User: The target is a DUF3870 domain-containing protein from Bacillota: MNTVFIAGHAKLPSGMAAKSIYETLTITAEIDKKYGVIVTAGCTLATDHGKQFVQTILKGHSLQDGIQFPLDHIKRHYLGKAGNALASALMDLFKQYEQYQKSAYVQEECGVISAPSSRMNR

The starting nanobody, numbered sequentially along its chain, is: QLQLVESGGGLVQAGGSMRLSCAASGSYDDYRSGWHRQAPGKQRELVAAIYEDVTYYDDSVKGRFTISRDNTKNTVYLQMNSLKVEDTAVYYCARIVFGGEVEKYWGQGTQVTVSS

Predicted starting complex, target first:
Amino acid sequence: MNTVFIAGHAKLPSGMAAKSIYETLTITAEIDKKYGVIVTAGCTLATDHGKQFVQTILKGHSLQDGIQFPLDHIKRHYLGKAGNALASALMDLFKQYEQYQKSAYVQEECGVISAPSSRMNR
Amino acid sequence: QLQLVESGGGLVQAGGSMRLSCAASGSYDDYRSGWHRQAPGKQRELVAAIYEDVTYYDDSVKGRFTISRDNTKNTVYLQMNSLKVEDTAVYYCARIVFGGEVEKYWGQGTQVTVSS
């Protein structure tokens, strides 16, 4: 299997005004290991438009290029608390991706002492 | 297999304009295109990207550079305006195609030199 499944999470206040209730907003991504490209993405937003929005902005994005572009798109096009939660969940997902890459790099360093990260496509 | 060929690079004076082209030798319906650059002694950086109707720009080029595509010519463009000496780099196009497996292709690069 040439992909890895990574998730990011954020708190999303619920719509119940009489209660302070929080739900976890989750973004999930299936990521190609070789290029860091998001092949599919999903989320736990309640609406089909919200789920489609997440797939549209994330599919085809390479996490090796960082997440500034998808974050900017979320900020411009998904306003309010749900948009802030999406941005936070995406930042958490990227943190997990960076940890995944560090684990793979450490395994290479244990096998080859002087093979630091170079100017490979990131 | 997909082959990418960049063209349009060269020497330009600061404040000038230049358009880069990236023609592909294959046909794919579902792909992401990007332009990267690498200045001497620096890491390669993403400059602009386009997937379907969504475009992305690095802050250093926002407002000056425009990425576009022409699916009938299987070509992606980078229009560069108000060029600065700091824009001097080798510019690479890249394309990520979605088929059975994800494949990433790079062009060989085109030099852009901005003189003062």

Reply: All structures and binding effects discussed here come from computed models of the complex rather than measurements.

User: The first mutant combines R32K, D58M and I96D. Binder Arg32 forms a salt bridge with target Asp65, hydrogen-bonds to the Gly60 backbone and lies against Gly60 and His61. Binder Asp58 grazes target Phe69, and binder Ile96 rests on target Val37. Does this mutant attach better?

Reply: No, it is predicted to attach far less well. No reliable bound arrangement emerges. A charge beside the target's nonpolar Val37 may be costly, but the three effects cannot be separated. The starting design remains the template, the design on which substitutions are made.

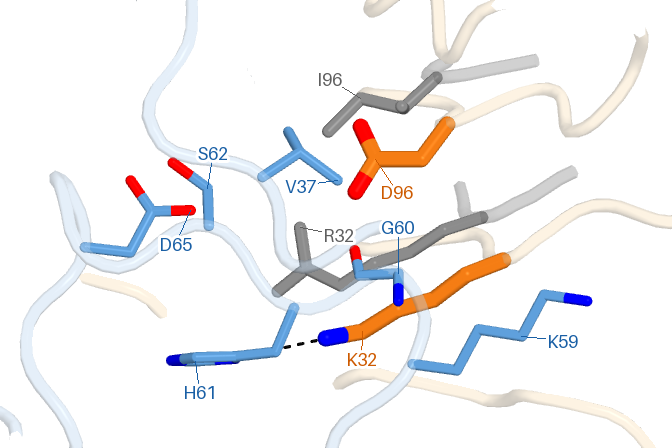
R32K and I96D near target Val37, Gly60, His61 and Asp65, with old side chains gray, new ones orange and target residues blue. Only one of the repeated predictions is pictured each time, with dashes for its possible hydrogen bonds; only those that persist from model to model count as bonds in the text.

User: In CDR2, binder Tyr56 lies against target Phe69 and Pro70 and hydrogen-bonds to the Ile57 backbone. Does Y56A bring stronger binding than the template's?

Reply: No, predicted binding about matches the template, which stays. Ala56 keeps only the Phe69 contact, and binder Ala49 now meets that ring too, perhaps offsetting the loss.

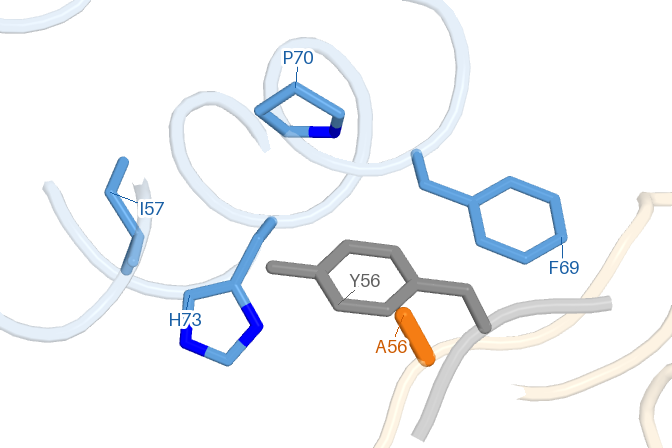
Y56A beside target Ile57, Phe69, Pro70 and His73.

User: In CDR3, binder Phe98 touches target Val37, Lys59 and Gly60, and binder Val102 touches target Asp32 and Val37. Is binding enhanced by F98D and V102H, together with R32K at the salt bridge to target Asp65?

Reply: No, predicted binding is greatly diminished, and the template stays. The binder cannot be placed with confidence. Making two nonpolar neighbours of target Val37 polar plausibly contributes, though no substitution is isolated.

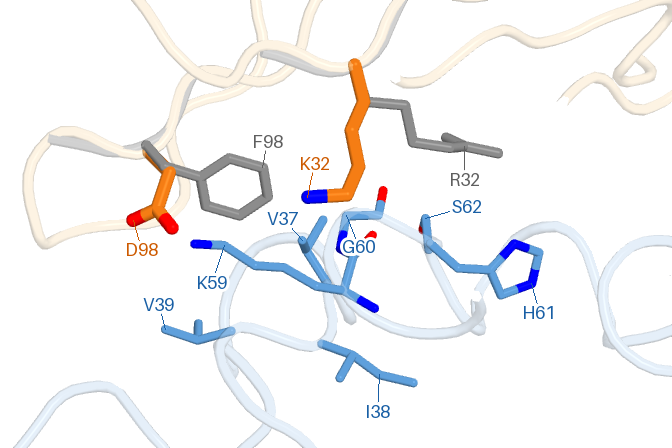
R32K and F98D laid onto the template's pose, near target Val37, Lys59, Gly60 and His61.

User: Would you expect R32L alone, replacing the arginine that meets target Gly60, His61 and Asp65, to loosen the binder's hold?

Reply: Yes, the modelled hold loosens sharply, so Arg32 stays. There is no dependable complex to inspect. Leucine's branched, nonpolar side chain may fit poorly beside the target's polar backbone at Gly60.

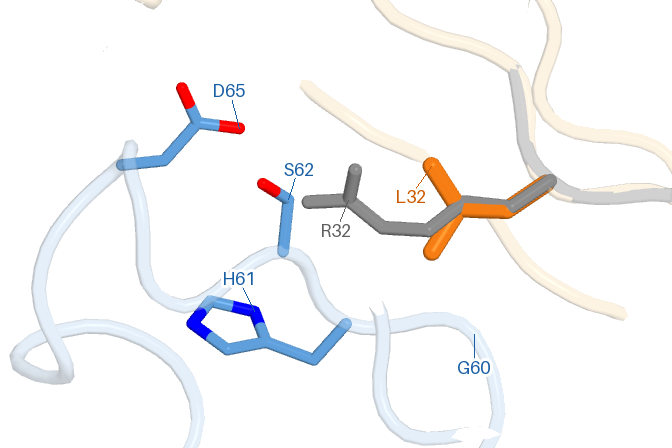
R32L laid onto the template's pose, near target Gly60, His61, Ser62 and Asp65.

User: F98L replaces the binder's ring against target Val37, Lys59 and Gly60. Can you say whether the binder then attaches better?

Reply: Yes, it is predicted to attach better, and this mutant becomes the template. Leu98 still touches Lys59 and Gly60 but leaves Val37, while binder Arg32 loses its hydrogen bond to Gly60. A smaller hydrophobic side chain may fit more easily, but the contacts alone do not explain the gain.

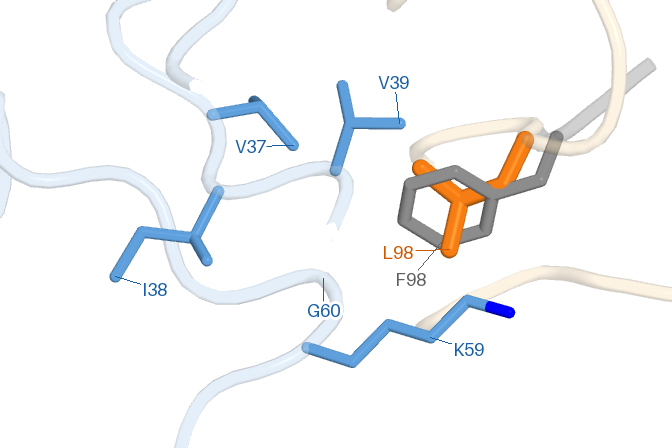
F98L beside target Val37, Lys59 and Gly60.

User: Binder Tyr51 rests on target Lys59, binder Tyr57 brushes target Phe69, and binder Lys104 lies against target Tyr35. Do Y51R, Y57R and K104P together strengthen binding?

Reply: No, computed binding weakens greatly, and none is kept. No convincing pose is found. Arg51 could repel target Lys59, and proline could distort the end of CDR3, but the cause is unresolved.

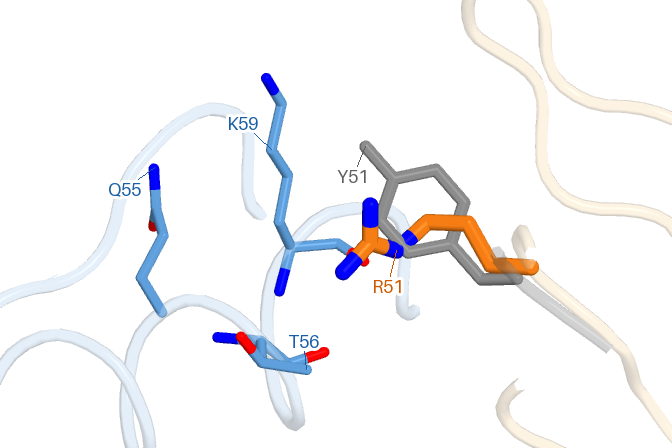
Y51R laid onto the template's pose, near target Gln55, Thr56 and Lys59.

User: Binder Val102 sits against target Asp32 and Val37. Is binding enhanced by V102T?

Reply: No, it is predicted to be severely diminished, so valine stays. The mutant has no trustworthy placement. Threonine has nearly valine's shape, with a hydroxyl replacing a methyl, which suggests that nonpolar character matters next to target Val37.

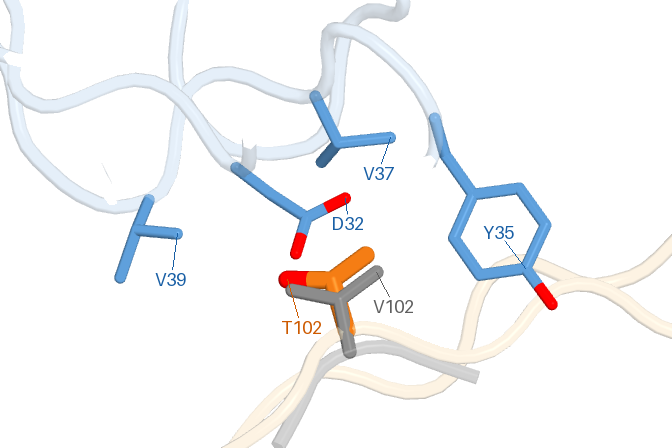
V102T laid onto the template's pose, near target Asp32, Tyr35, Val37 and Val39.

User: Binder Tyr56 now touches target Phe69, Pro70 and His73 and still bonds to the Ile57 backbone. Would you expect Y56S to loosen the hold?

Reply: No, the predicted hold tightens, and Y56S joins F98L in the template. Ser56 keeps contact with Phe69 and hydrogen-bonds to His73, as does the backbone of binder Thr55, although binder Asp58 eases off Phe69. Serine probably lets CDR2 settle against His73 while supplying a hydroxyl that alanine lacks.

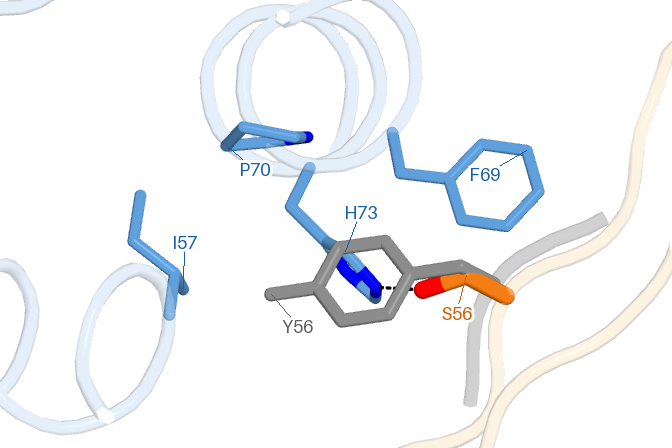
Y56S beside target Ile57, Phe69, Pro70 and His73.

User: Binder Asp58 only skims target Phe69. Does D58W bring about stronger binding?

Reply: No, modelled binding is level with the template, so Asp58 stays. Trp58 lies against target Gln68 and Phe69, yet this added contact brings no clear benefit, perhaps because much of the large ring remains exposed.

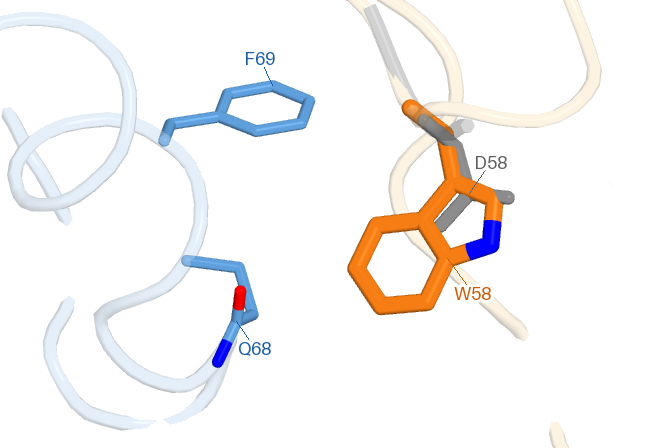
D58W beside target Gln68 and Phe69.

User: The binder's Thr55 backbone and Ser56 bond to target His73, with Ser56 also touching Phe69, while binder Val102 meets target Asp32 and Val37. Is binding enhanced by combining T55A, S56Y and V102P?

Reply: No, computed binding is much diminished, and the template stands. Ala55 and Tyr56 make no lasting target contact, and Pro102 touches Asp32 and Tyr35 on the target but leaves Val37. Binder Arg32 regains its bond to target Gly60, while binder Asp30 loses a salt bridge to target Lys59. Disturbing both the His73 and Val37 patches probably accounts for the drop, though each substitution's share is unknown.

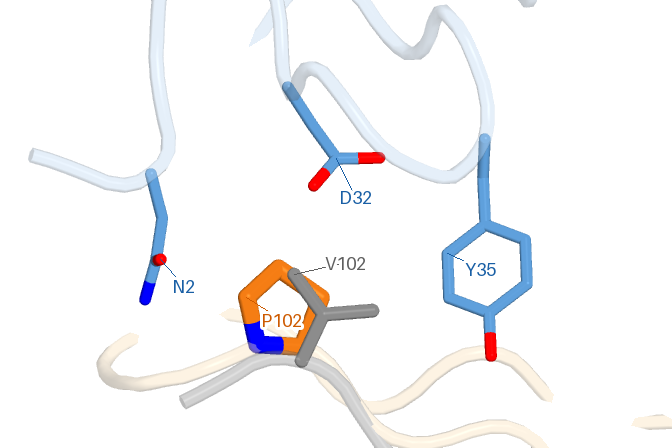
V102P near target Asn2, Asp32 and Tyr35, with the template laid onto the mutant's pose.

User: Binder Arg32 now touches target Gly60 and His61 and hydrogen-bonds to the latter. Binder Asp53 has no stable contact, and binder Tyr57 grazes target Phe69. Is binding enhanced by R32S, D53G and Y57I together?

Reply: Yes, it is predicted to be enhanced, and all three enter the template. Ser32 sits against Gly60 and hydrogen-bonds to its backbone. Gly53 still has no steady partner, Ile57 only brushes Phe69, and binder Asp58 returns to that ring. A small polar residue may suit position 32, but the other substitutions could help by reshaping CDR2.

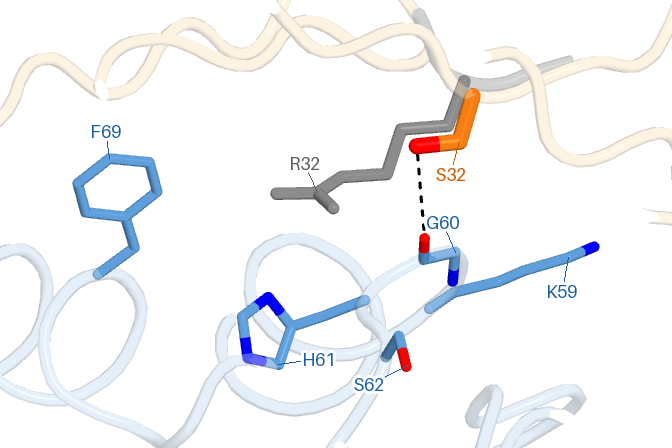
R32S near target Lys59, Gly60, His61 and Ser62.

User: Binder Tyr51 and Ile96 rest on target Lys59 and Val37 respectively, and binder Glu101 hydrogen-bonds to target Asn2. Would you expect Y51Q, I96M and E101N to loosen the hold?

Reply: Yes, the predicted hold is far looser, so the template is unchanged. The complex is too uncertain to assign contacts. Losing the ring beside Lys59, changing the shape against Val37 or shortening the reach to Asn2 could each contribute.

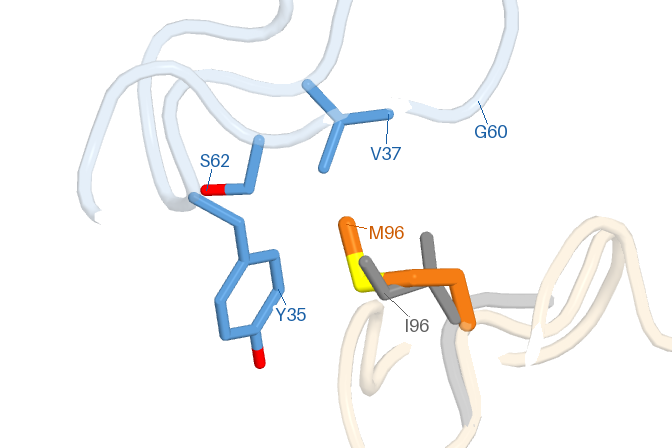
I96M laid onto the template's pose, near target Tyr35, Val37, Gly60 and Ser62.

User: Binder Ser56 touches target Phe69 and bonds to His73. After S56F, does the binder attach better?

Reply: No, it is predicted to attach less well, and serine stays. Phe56 contacts target Ile57, Phe69 and His73, and binder Asp59 and Lys62 gain a salt bridge and a contact, respectively, with target Arg76. However, His73 loses its hydrogen bonds to binder positions 55 and 56 and its contact with binder Val54. The ring seems to displace CDR2 from His73.

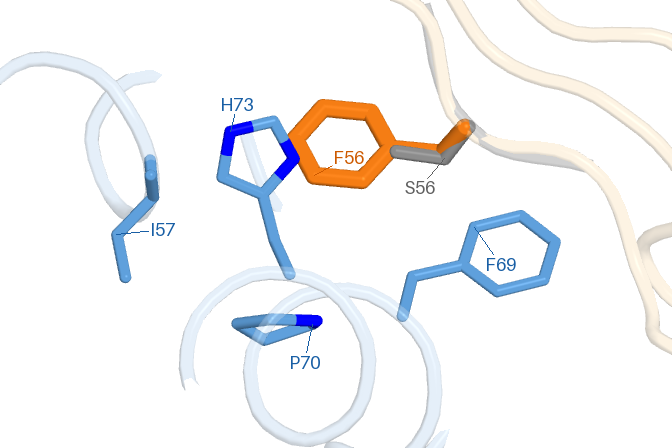
S56F beside target Ile57, Phe69, Pro70 and His73.

User: Binder Tyr51 meets target Lys59, binder Ser56 meets target Phe69 and His73, and binder Glu103 skims target Lys34 and Tyr35. Do Y51L, S56I and E103S bring stronger binding?

Reply: No, expected binding weakens drastically, and none carries forward. No credible bound structure results. Isoleucine cannot make serine's hydrogen bond, and leucine lacks tyrosine's flat face, but neither can be singled out.

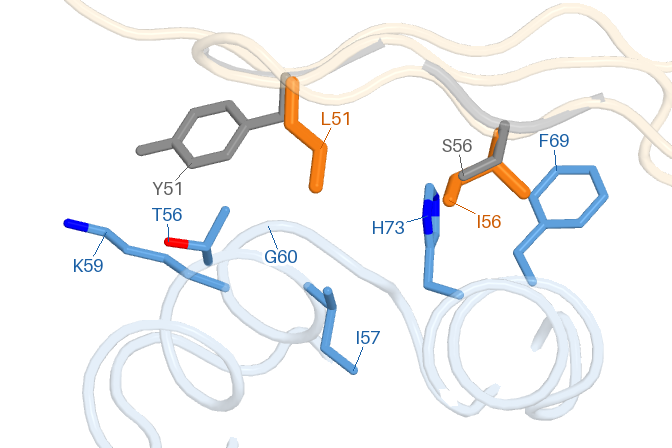
Y51L and S56I laid onto the template's pose, near target Ile57, Lys59, Phe69 and His73.

User: Is binding enhanced by V102I, which enlarges the binder's valine against target Asp32 and Val37?

Reply: No, predicted binding is essentially unaltered, and valine is retained. Ile102 touches Asp32 but no longer Val37. Set beside the threonine result, this suggests that staying hydrophobic matters more than that particular contact.

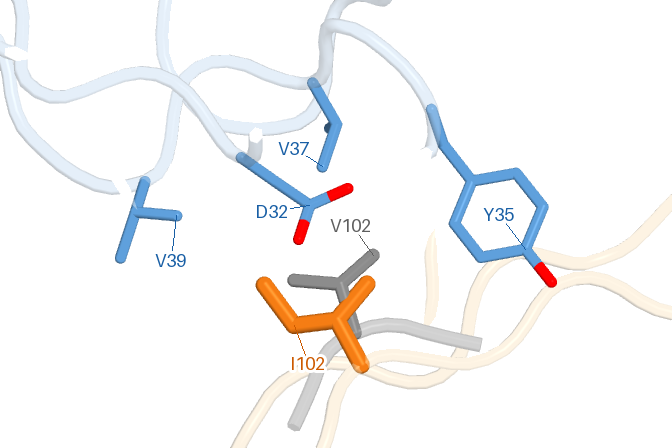
V102I beside target Asp32, Tyr35, Val37 and Val39.

User: Binder Lys104 lies against target Tyr35. Would you expect K104I to loosen the hold?

Reply: No, the modelled hold is about unchanged, and lysine stays. Ile104 also rests on Tyr35, and binder Glu101 gains packing against target Asn2. The lysine's hydrocarbon stem probably matters more here than its charge.

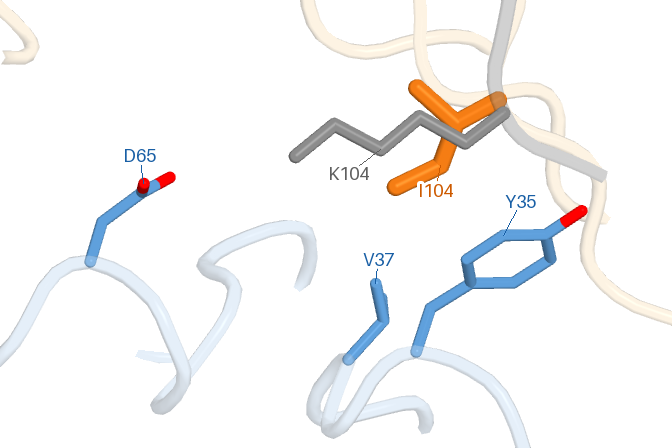
K104I near target Tyr35, Val37 and Asp65.

User: Y51D puts an acid in place of the binder's ring against target Lys59. Does the binder attach better?

Reply: No, it is predicted to attach far less well, so tyrosine stays. The binder shifts: Asp51 forms a salt bridge with target Lys102 and a hydrogen bond with target Ser103, and binder Ser32 loses its bond to target Gly60. The ring's packing along Lys59 apparently helps position the binder in a way that an opposite charge does not.

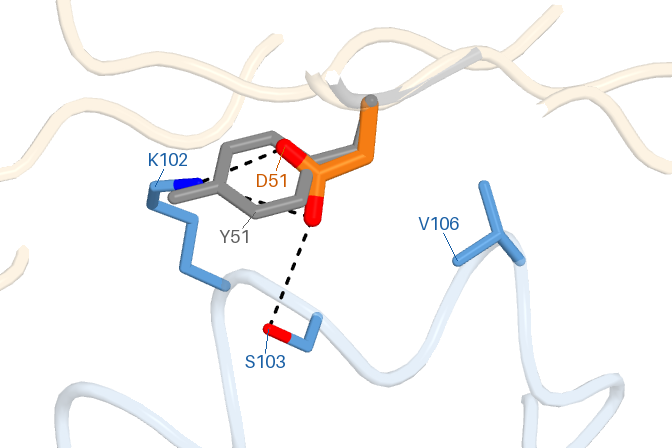
Y51D near target Lys102, Ser103 and Val106, with the template laid onto the mutant's pose.

User: Which design is best overall?

Reply: The design carrying R32S, D53G, Y56S, Y57I and F98L has a confidently modelled interface and is predicted to bind far better than the start. Its sequence is: QLQLVESGGGLVQAGGSMRLSCAASGSYDDYSSGWHRQAPGKQRELVAAIYEGVTSIDDSVKGRFTISRDNTKNTVYLQMNSLKVEDTAVYYCARIVLGGEVEKYWGQGTQVTVSS

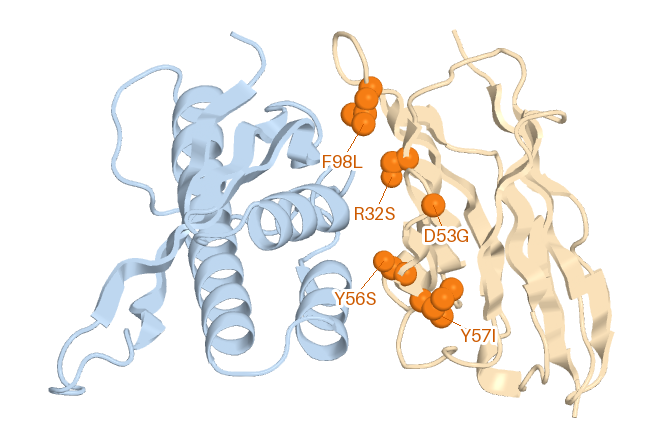
The whole final complex, with the target pale blue, the binder pale orange and side chains that differ from the start as orange spheres.

User: What does this target want from a binder?

Reply: The predictions favor hydrophobic CDR3 residues around the target's Val37 strand and nearby Lys59: leucine over phenylalanine at 98, valine or isoleucine at 102, and probably isoleucine at 96, which is replaced only in combinations. They also favor keeping binder Tyr51 against target Lys59.

Small hydrogen-bonding side chains are preferred at two other sites. Binder Ser56, helped by the Thr55 backbone, engages the target helix bearing Phe69 and His73. Binder Ser32 meets the target's Gly60 backbone, though its predicted benefit is inseparable from that of Gly53 and Ile57. Binder positions 58 and 104 look more tolerant, accepting tryptophan and isoleucine respectively.

On the binder, the predictions argue against leucine at 32, aspartate at 51, an aromatic ring in place of Ser56 and polar threonine at 102.